# Minibinder for the lantibiotic transport ATP-binding protein SrtF

The target is SrtF, a lantibiotic transport ATP-binding protein from Bacilli.

Target sequence: MDKILSACHLSKSFGSQEVLTNINFDIQSGDIVGLIGKNGCGKTTLMKMILGLTSRTEGDIQFEGDSNYHTKRTVLNKIGFLLDCRLFEDFSAYDNLKLFSMYSSTFDRKKLDERITTLLTFVGLDNGKKPVKTYSFGMKQRLGLALALLDDPEFLILDEPFVGLDPAGVRIFLDYIVKLRQEKGVTILISSHQLHEIGEICDYFLFINEKRVEMHSKLGENKIIITLDHVVPELEECLKVLVDIKENQIILPQDVSTLNSILKLIYKYNGEIKDITIKESIEELFRGVKL

Starting binder: MEERIDEILRMLGLDEDDIDPDDEEAREEYEALRRALEEYFEEFGEGDRGFLRIFDLRELAIAPEGEEFEDEDEFRKFVRKRLLKRLEELR

Modelled complex:
């Protein structure tokens, strides 16, 4: 697979405060990658290092195999970002996009008008003169996505893009992210606390814990834990071949067909269910992590 | 070049036609920022070699953590000051 970004022994400190230490990871071209971890663990710092907005302390970052990409405008234009950038709220969406593109080395007023119109259509915003201050928070976030796409990037960094959105807004934004990958093959690095939602679209995850980064191929499925008051040997023998069982706890995937089969066996042997819980896969990643 | 610079300045809240002739601070800011932009475009051109990463206006619009602006004029002023500082660092 083609790597678009790699980090090798990458570290960042601010004075004596270590934020990230000896992190190693690869991002494959065309993947949607989730960046997860506790607040303040270094997610934004990592994204800023990739963008060249803050320097690394040790190690190396390569974009498309180039360790010096931060010095090359034509390469940096391939990286778009949505990172807590304030909009000019008295301006229209069009004027915001126009202002933010006016310093470009390839500024062409005719092409800019066409590009802006295409971007606004893509993110579902009207190309009218309505000031951005009248926008809902979700509309402002979609304008932020349009800003990130101005230079038609190959790699897109989205830092907490769902904060402040209601569930419908999150779904709409997720649909735009998936559409970008499907239609343009864009590689996407996205941080979010909406873990169930990004679990639907991410190909794998980078988990920041204790200043290190671990790659997880995907979030596991949620599990159902059924606690019985007792398990007779006959029931245990049947269950062992179907699911995991530990003492009086039955552990199965969150799947209705499997659940029904297990419930039928429990009932057949007159088992009594003491408790049923759902153990979410993302909670397992955070198990044992000190806050 | 001059048209592009005029438009950048206008959108950042420095329209020459709206500057009070008696407001010396506003006139000085306009002249300083205009001159810095003229020097930047003249020295580095409008091609790839003339672009520097620190000239990404989107980066300049990222407010420091905890920074709040009373109104849009304060935000535009914040962006203008960061732009001028960045342009002066290129000299």
């Amino acid at each position: 697979m083609d790597k678009i970004l790699s980090a090798c022994h990458l570290s960042k400190s601010f004075g004596s405060q270590e934020v990230l230490t000896n992190i190693n990871f690869d991002i494959q071209s065309g993947d949607i990658v989730g960046l997860i971890g506790k607040n303040g663990c270094g997610k934004t710092t990592l994204m800023k290092m990739i963008l060249g907005l803050t320097s690394r302390t040790e190690g190396d970052i390569q974009f498309e195999g180039d360790s010096n990409y931060h010095t090359k405008r034509t390469v940096l234009n391939k990286i778009g970002f949505l990172l807590d950038c304030r909009l000019f709220e008295d301006f229209s969406a069009y004027d915001n996009l126009k202002l933010f593109s006016m310093y470009s080395s390839t500024f062409d007023r005719k092409k800019l008008d066409e590009r802006i119109t295409t971007l606004l259509t893509f993110v579902g915003l009207d190309n009218g003169k309505k000031p951005v201050k009248t926008y809902s928070f979700g509309m402002k976030q979609r304008l932020g996505l349009a800003l990130a796409l101005l230079d038609d990037p190959e790699f897109l960094i989205l830092d907490e893009p769902f904060v402040g959105l209601d569930p419908a807004g999150v779904r709409i934004f997720l649909d735009y992210i998936v559409k970008l990958r499907q239609e343009k093959g864009v590689t996407i690095l996205i941080s979010s606390h909406q873990l169930h939602e990004i679990g639907e679209i991410c190909d794998y995850f980078l988990f920041i814990n204790e200043k290190r980064v671990e790659m997880h191929s995907k979030l596991g499925e949620n599990k159902i834990i059924i606690t019985l008051d007792h398990v007779v040997p006959e029931l245990e023998e049947c269950l062992k071949v179907l699911v995991d069982i530990k003492e009086n706890q039955i552990i199965l995937p969150q799947d209705v067909s499997t659940l029904n089969s297990i419930l039928k066996l429990i009932y057949k042997y007159n088992g009594e269910i003491k408790d049923i819980t759902i153990k979410e896969s993302i909670e397992e990643l955070f198990r044992g992590v000190k806050l | 070049m001059e048209e592009r610079i005029d438009e950048i300045l206008r959108m950042l809240g420095l329209d020459e036609d709206d500057i009070d002739p008696d407001d010396e601070e506003a006139r000085e800011e306009y002249e300083a920022l205009r001159r810095a932009l003229e020097e930047y475009f003249e020295e580095f051109g409008e091609g790839d070699r003339g672009f520097l990463r620190i000239f990404d206006l989107r980066e300049l619009a990222i407010a420091p953590e905890g920074e709040e602006f009373e109104d849009e004029d304060e935000f535009r002023k914040f962006v203008r000051k960061r732009l001028l500082k960045r342009l002066e660092e290129l000299r």

The structures and binding effects on this page were all computed; none has been measured.

## 1. G47Q/R58V

This step made two substitutions in the binder. G47 sat in a loop and had no steady contact with the target. R58, on helix 3, lay against the target's F81 and F100, and its side chain hydrogen-bonded to the backbone of L147.

So, the G47Q/R58V variant versus the working design: it was predicted to bind far weaker, and the working design stayed as it was. The prediction gave no reliable placement for either new residue. One plausible reason is that valine, being nonpolar, cannot replace the hydrogen bond of R58, but G47Q was not tested separately and may have contributed.

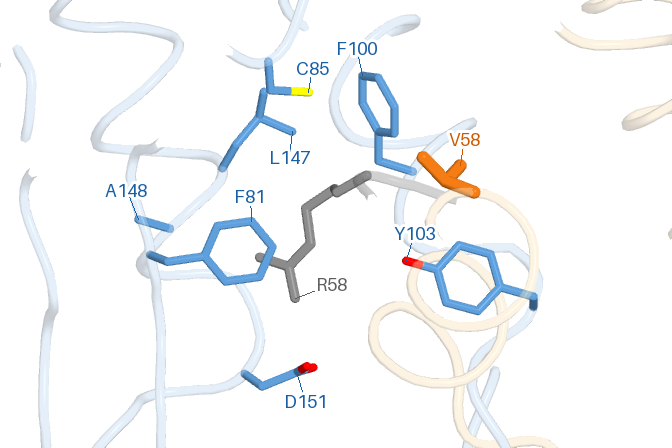
Close-up of R58V laid onto the earlier design's pose, with the old side chain in gray, the new one in orange and target residues, including F81, F100 and L147, in blue. Here and below, any dashes link polar atoms that lie close in one sampled model; some don't hold up in repeat predictions, and the text doesn't count them.

## 2. E7V/R76K

E7, on helix 1 of the binder, formed salt bridges with the target's K98 and R109 and lay against M102. R76, on helix 4, paired with D90 of the target and packed on F88 and F91. The substitutions put a valine at 7 and a lysine at 76.

According to the prediction, E7V/R76K makes the binder worse at holding the target, so neither change was kept. No dependable pose came out, so the new contacts are unknown. Valine has no charge to offer K98 and R109, whereas lysine keeps the positive charge of R76. That makes E7V the likelier source of the loss, though the pair was never separated.

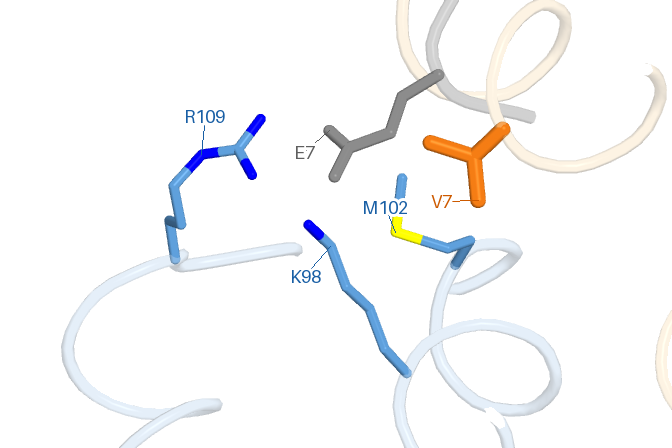
Close-up of E7V, with K98, M102 and R109 of the target.

## 3. I62M

I62 sat in a binder loop just after helix 3, where it touched the target's C85. The substitution exchanged it for methionine, another nonpolar residue.

The I62M variant was predicted to engage the target about as strongly as the working design did, and it was not carried forward. M62 reached L53, L83 and D84 instead of C85. Elsewhere, the binder's L52 now packed on Y103, I54 packed on L150, and D56 formed a salt bridge with R73. The likely reason for so little change is that one greasy side chain stood in for another, although the added contacts might have suggested a gain.

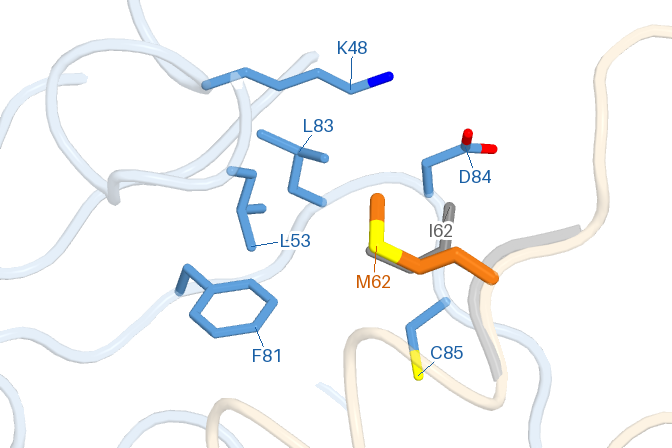
Close-up of I62M, with L53, F81, L83, D84 and C85 among the target residues drawn.

## 4. R4Y/F51D

R4, near the start of helix 1, hydrogen-bonded to the backbone of the target's M102 and S104 and packed on F107. F51, in a loop, lay against R73. Tyrosine replaced the first and aspartate the second.

So, the R4Y/F51D variant versus the working design: they were predicted to bind about the same, and the working design was left unchanged. Y4 kept the packing on F107 but not the hydrogen bonds, and D51 only grazed R73 and T74. The whole pose shifted. The binder's E59 gained a salt bridge with R73 and packing on F81, while E7, R53 and E72 each lost a packing contact. The new salt bridge may have offset the lost hydrogen bonds.

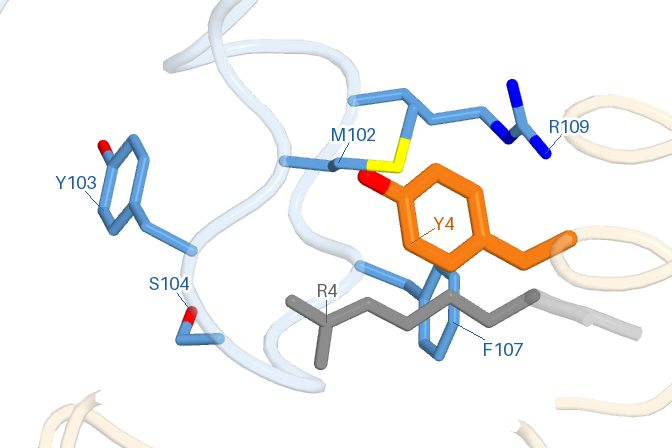
Close-up of R4Y, with M102, Y103, S104, F107 and R109 of the target.

## 5. L12V/I62M

L12, on helix 1 of the binder, packed on the target's F88, and I62 touched C85. This step shortened the first to valine and again placed methionine at 62.

According to the prediction, L12V/I62M makes the binder far worse at holding the target, and both substitutions were dropped. Neither new residue could be placed with confidence. I62M alone had been predicted to be neutral in this same design, so suspicion falls on L12V or on the combination. Valine is smaller than leucine and may fill the space beside F88 less well.

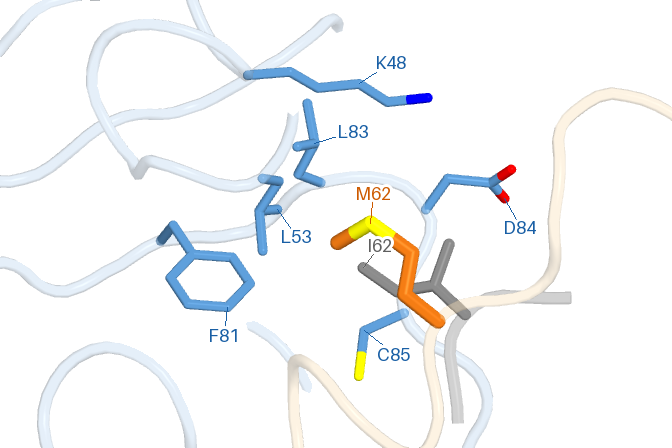
Close-up of I62M in the double variant, with L53, F81, L83, D84 and C85 among the target residues drawn.

## 6. G50E

G50 lay in the loop before helix 3 and had no steady contact with the target. The substitution introduced a negatively charged glutamate.

The G50E variant was predicted to engage the target about as strongly as the working design did, so the glycine stayed. E50 came only marginally near T74. Elsewhere, the binder's I62 gained packing on F81, while its R86 came close to the target's R73, a pairing of like charges. With so little contact at position 50, a small effect is unsurprising.

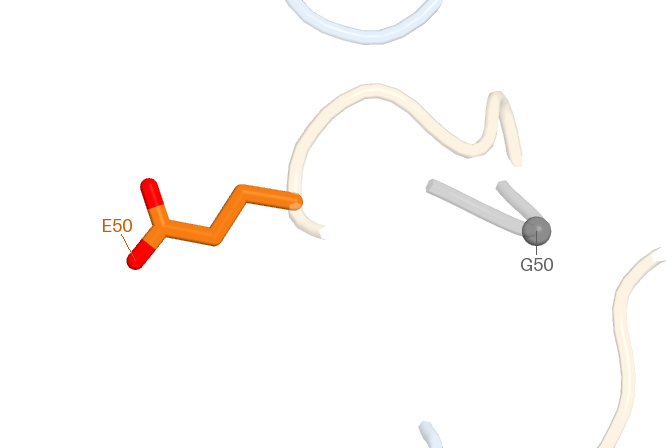
Close-up of G50E, with the old binder laid onto the new pose and no target residue near enough to be drawn.

## 7. E3Q/E72Y

E3, on helix 1, formed a salt bridge with the target's R109. E72, on helix 4, paired with R86 of the target, hydrogen-bonded to the backbone of E89 and packed on F88, E89 and D90, despite the like charges of E89 and D90. Both glutamates were replaced, by glutamine and tyrosine.

So, the E3Q/E72Y variant versus the working design: it was predicted to bind far weaker, and the glutamates were retained. No trustworthy pose emerged to show what the new residues did. Both replacements are neutral, so the likely cost is the loss of salt bridges to R109 and R86; how much each contributed is unknown.

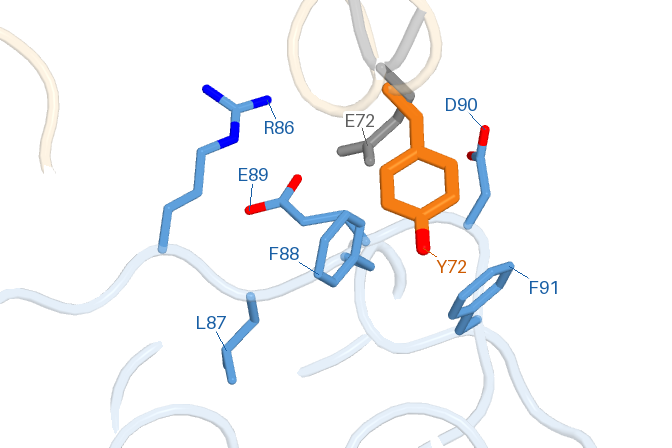
Close-up of E72Y laid onto the earlier design's pose, with R86, F88, E89 and D90 among the target residues drawn.

## 8. M11N

M11, on helix 1 of the binder, packed on the target's F91, D95 and L99. The substitution put a shorter, polar asparagine there.

According to the prediction, M11N makes the binder worse at holding the target, and M11 was kept. The new side chain had no reliable placement. Asparagine probably suits this spot poorly because it offers little greasy surface to F91 and L99.

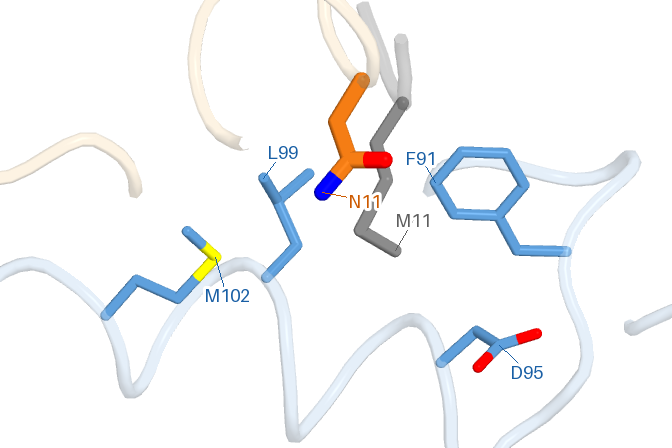
Close-up of M11N, with F91, D95, L99 and M102 of the target.

## 9. L57I

L57, on helix 3, packed on the target's L99, F100 and Y103. Isoleucine has the same number of atoms but branches closer to the backbone.

The L57I variant was predicted to engage the target more strongly than the working design did, and it became the new working design. I57 kept F100 and Y103 but gave up L99, which the binder's L12 now touched instead. Y40 gained a hydrogen bond to the backbone of Y103, and F51 packed on S105. The benefit may come from these contacts elsewhere, since position 57 itself gained none.

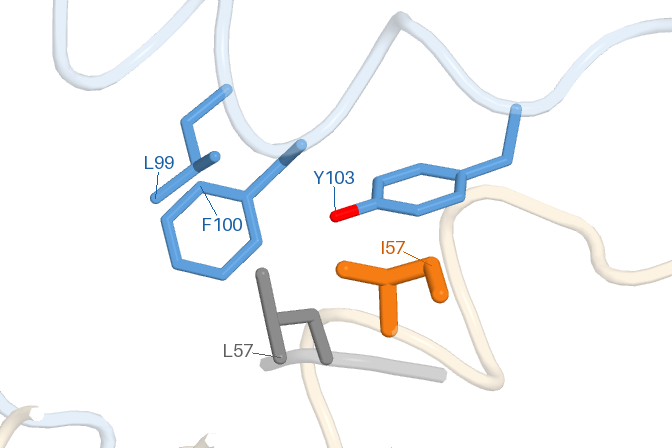
Close-up of L57I, with L99, F100 and Y103 of the target.

## 10. F75Y

F75, on helix 4 of the binder, packed on the target's R86 and F88. Tyrosine keeps the aromatic ring and adds a hydroxyl group.

So, the F75Y variant versus the working design: it was predicted to bind far weaker, and F75 was kept. There was no confident placement for Y75, so the contacts do not explain the size of the drop. The added polar group may have been poorly accommodated in this version of the binder.

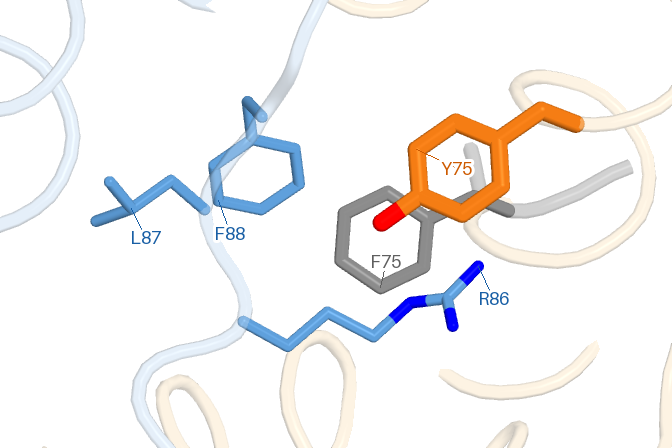
Close-up of F75Y, with R86, L87 and F88 of the target.

## 11. E59Q

E59, on helix 3, packed on the target's L53. Glutamine is similar in size but carries no charge.

According to the prediction, E59Q makes the binder about as good at holding the target, neither clearly better nor worse, and E59 was retained. Q59 still packed on L53, reached F81 and hydrogen-bonded to the backbone of L51, while the binder's D48 lost its packing on R73. E59 had no salt bridge in the working design, which may be why losing its charge cost little.

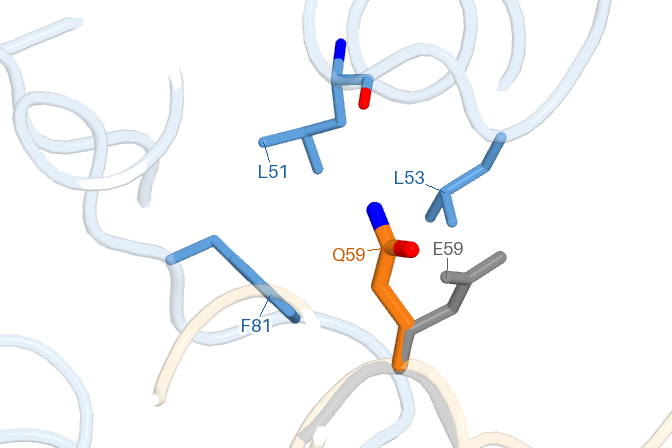
Close-up of E59Q, with L51, L53 and F81 of the target.

## 12. R53G/V79F

R53, in the loop leading into helix 3, packed on the target's R73 and N77. V79, on helix 4, packed on F88. The substitutions removed the side chain at 53 and put a large aromatic one at 79.

The R53G/V79F variant was predicted to engage the target far more strongly than the working design did, and both substitutions were carried forward. G53 was left with only marginal contact with N77 and D151, while F79 still packed on F88. Nearby, the backbone of I54 hydrogen-bonded to D151, and F55 moved from L53 to I79. D48 lost its packing on R73, and R58 its hydrogen bond to L147. Phenylalanine offers F88 a larger nonpolar surface, which may have helped, but the two substitutions were not tested apart.

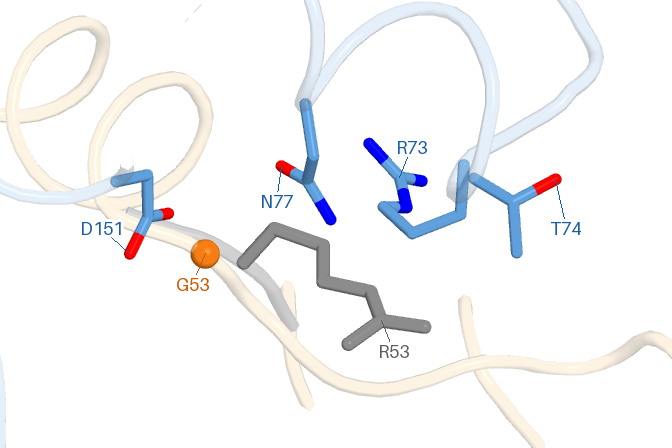
Close-up of R53G, with R73, T74, N77 and D151 of the target.

## 13. I57V/F75Y

I57 packed on the target's F100 and Y103, and F75 on R86 and F88. This step trimmed I57 to valine and placed tyrosine at 75 in the updated binder.

So, the I57V/F75Y variant versus the working design: they were predicted to bind about the same, and neither substitution was adopted. V57 kept both of its contacts. Y75 still packed on R86 and F88 and added a hydrogen bond to the backbone of R86, while I54 lost its backbone hydrogen bond to D151. The gain and the loss may have balanced. Tyrosine at 75 is therefore not ruled out in every context, though the contacts do not show why this one suited it better.

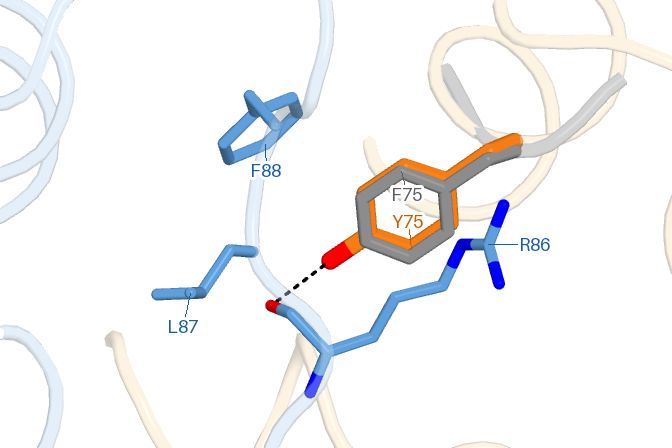
Close-up of F75Y in the double variant, with R86, L87 and F88 of the target.

## 14. R58Q

R58, on helix 3, now hydrogen-bonded to the backbone of the target's F81 and packed on F81, C85, F100 and L147. Glutamine is shorter and uncharged but still polar.

According to the prediction, R58Q makes the binder better at holding the target, and it joined the working design. Q58 kept every one of those contacts. I54 gained packing on L147, while D56 lost packing on R73 and I62 lost C85. The positive charge was probably not needed here, though the contacts alone do not account for the improvement.

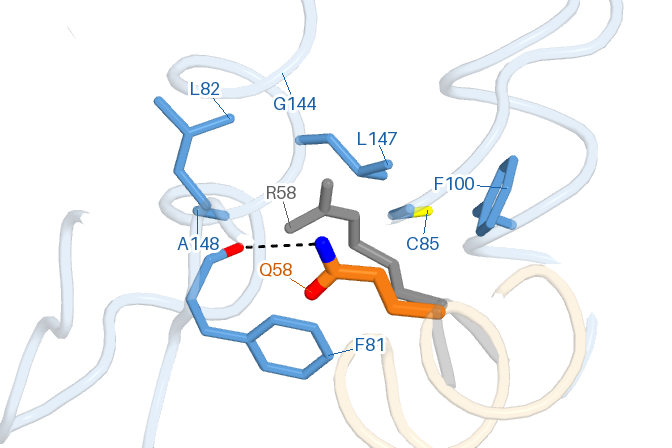
Close-up of R58Q, with F81, C85, F100 and L147 among the target residues drawn.

## 15. D56N

D56, on helix 3 of the binder, formed a salt bridge with the target's R73 and a hydrogen bond with N77. Asparagine is nearly the same size but neutral.

The D56N variant was predicted to engage the target less strongly than the working design did, so D56 stayed. N56 had only slight contact with N77. E7 gained packing on K98, and I62 exchanged D84 for C85. The likely reason is the lost negative charge, without which there is no salt bridge to R73.

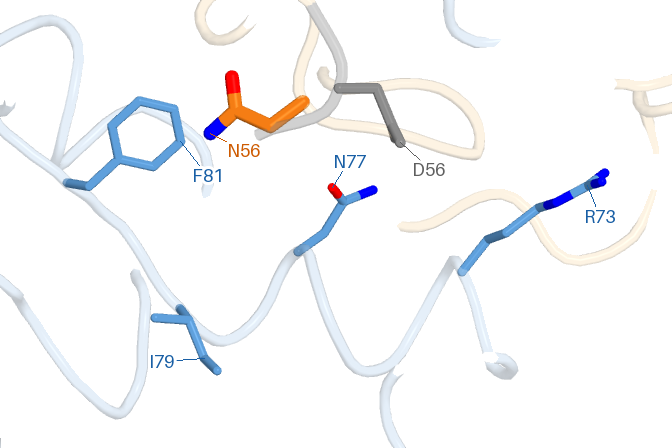
Close-up of D56N, with R73, N77, I79 and F81 of the target.

## Final design

The best design overall was the one reached at step 14, carrying L57I, R53G, V79F and R58Q. It was predicted to bind far tighter than the starting binder.

Final binder: MEERIDEILRMLGLDEDDIDPDDEEAREEYEALRRALEEYFEEFGEGDRGFLGIFDIQELAIAPEGEEFEDEDEFRKFFRKRLLKRLEELR

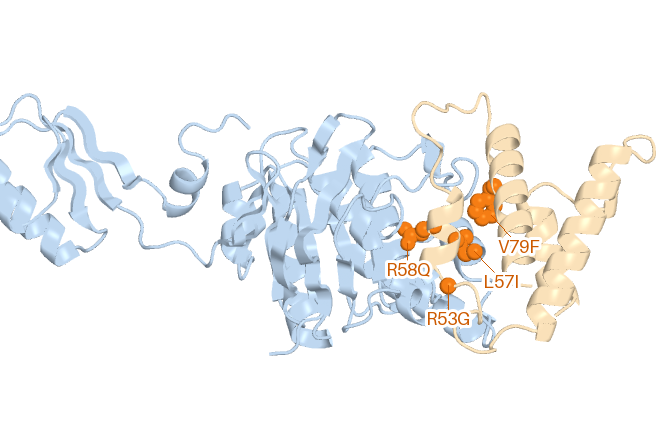
The whole final complex, with the target in pale blue, the binder in pale orange and the side chains that differ from the start as orange spheres.

## What this target wants from a binder

The predictions favor a nonpolar core framed by well-placed charges. On helix 1, M11 and L12 should stay greasy and large enough to cover F88, F91 and L99 of the target: asparagine at 11 was predicted to be worse, and valine at 12 was part of a much weaker pair. On helix 3, position 57 wants a branched nonpolar residue against F100 and Y103. Isoleucine was favored over leucine, and valine appeared only in a neutral pair.

On helix 4, aromatic residues at 75 and 79 suit R86 and F88. Phenylalanine is the safer choice at 75, since tyrosine's predicted effect depended on the rest of the design. Phenylalanine at 79 arrived together with glycine at 53, so the credit for that large gain remains shared.

Negative charges on the binder should face the target's basic residues. D56 opposite R73 has the clearest support. E7 opposite K98 and R109, E3 opposite R109 and E72 opposite R86 are also worth keeping, although their replacements were tested only in pairs. Position 58 seems to want a polar side chain that can hydrogen-bond to the backbone of F81, with no need for a positive charge.

Positions 50, 59 and 62 were more forgiving of the single substitutions tried. The changes to avoid are those that put a polar residue in the greasy core or neutralize an acid that pairs with a target arginine or lysine.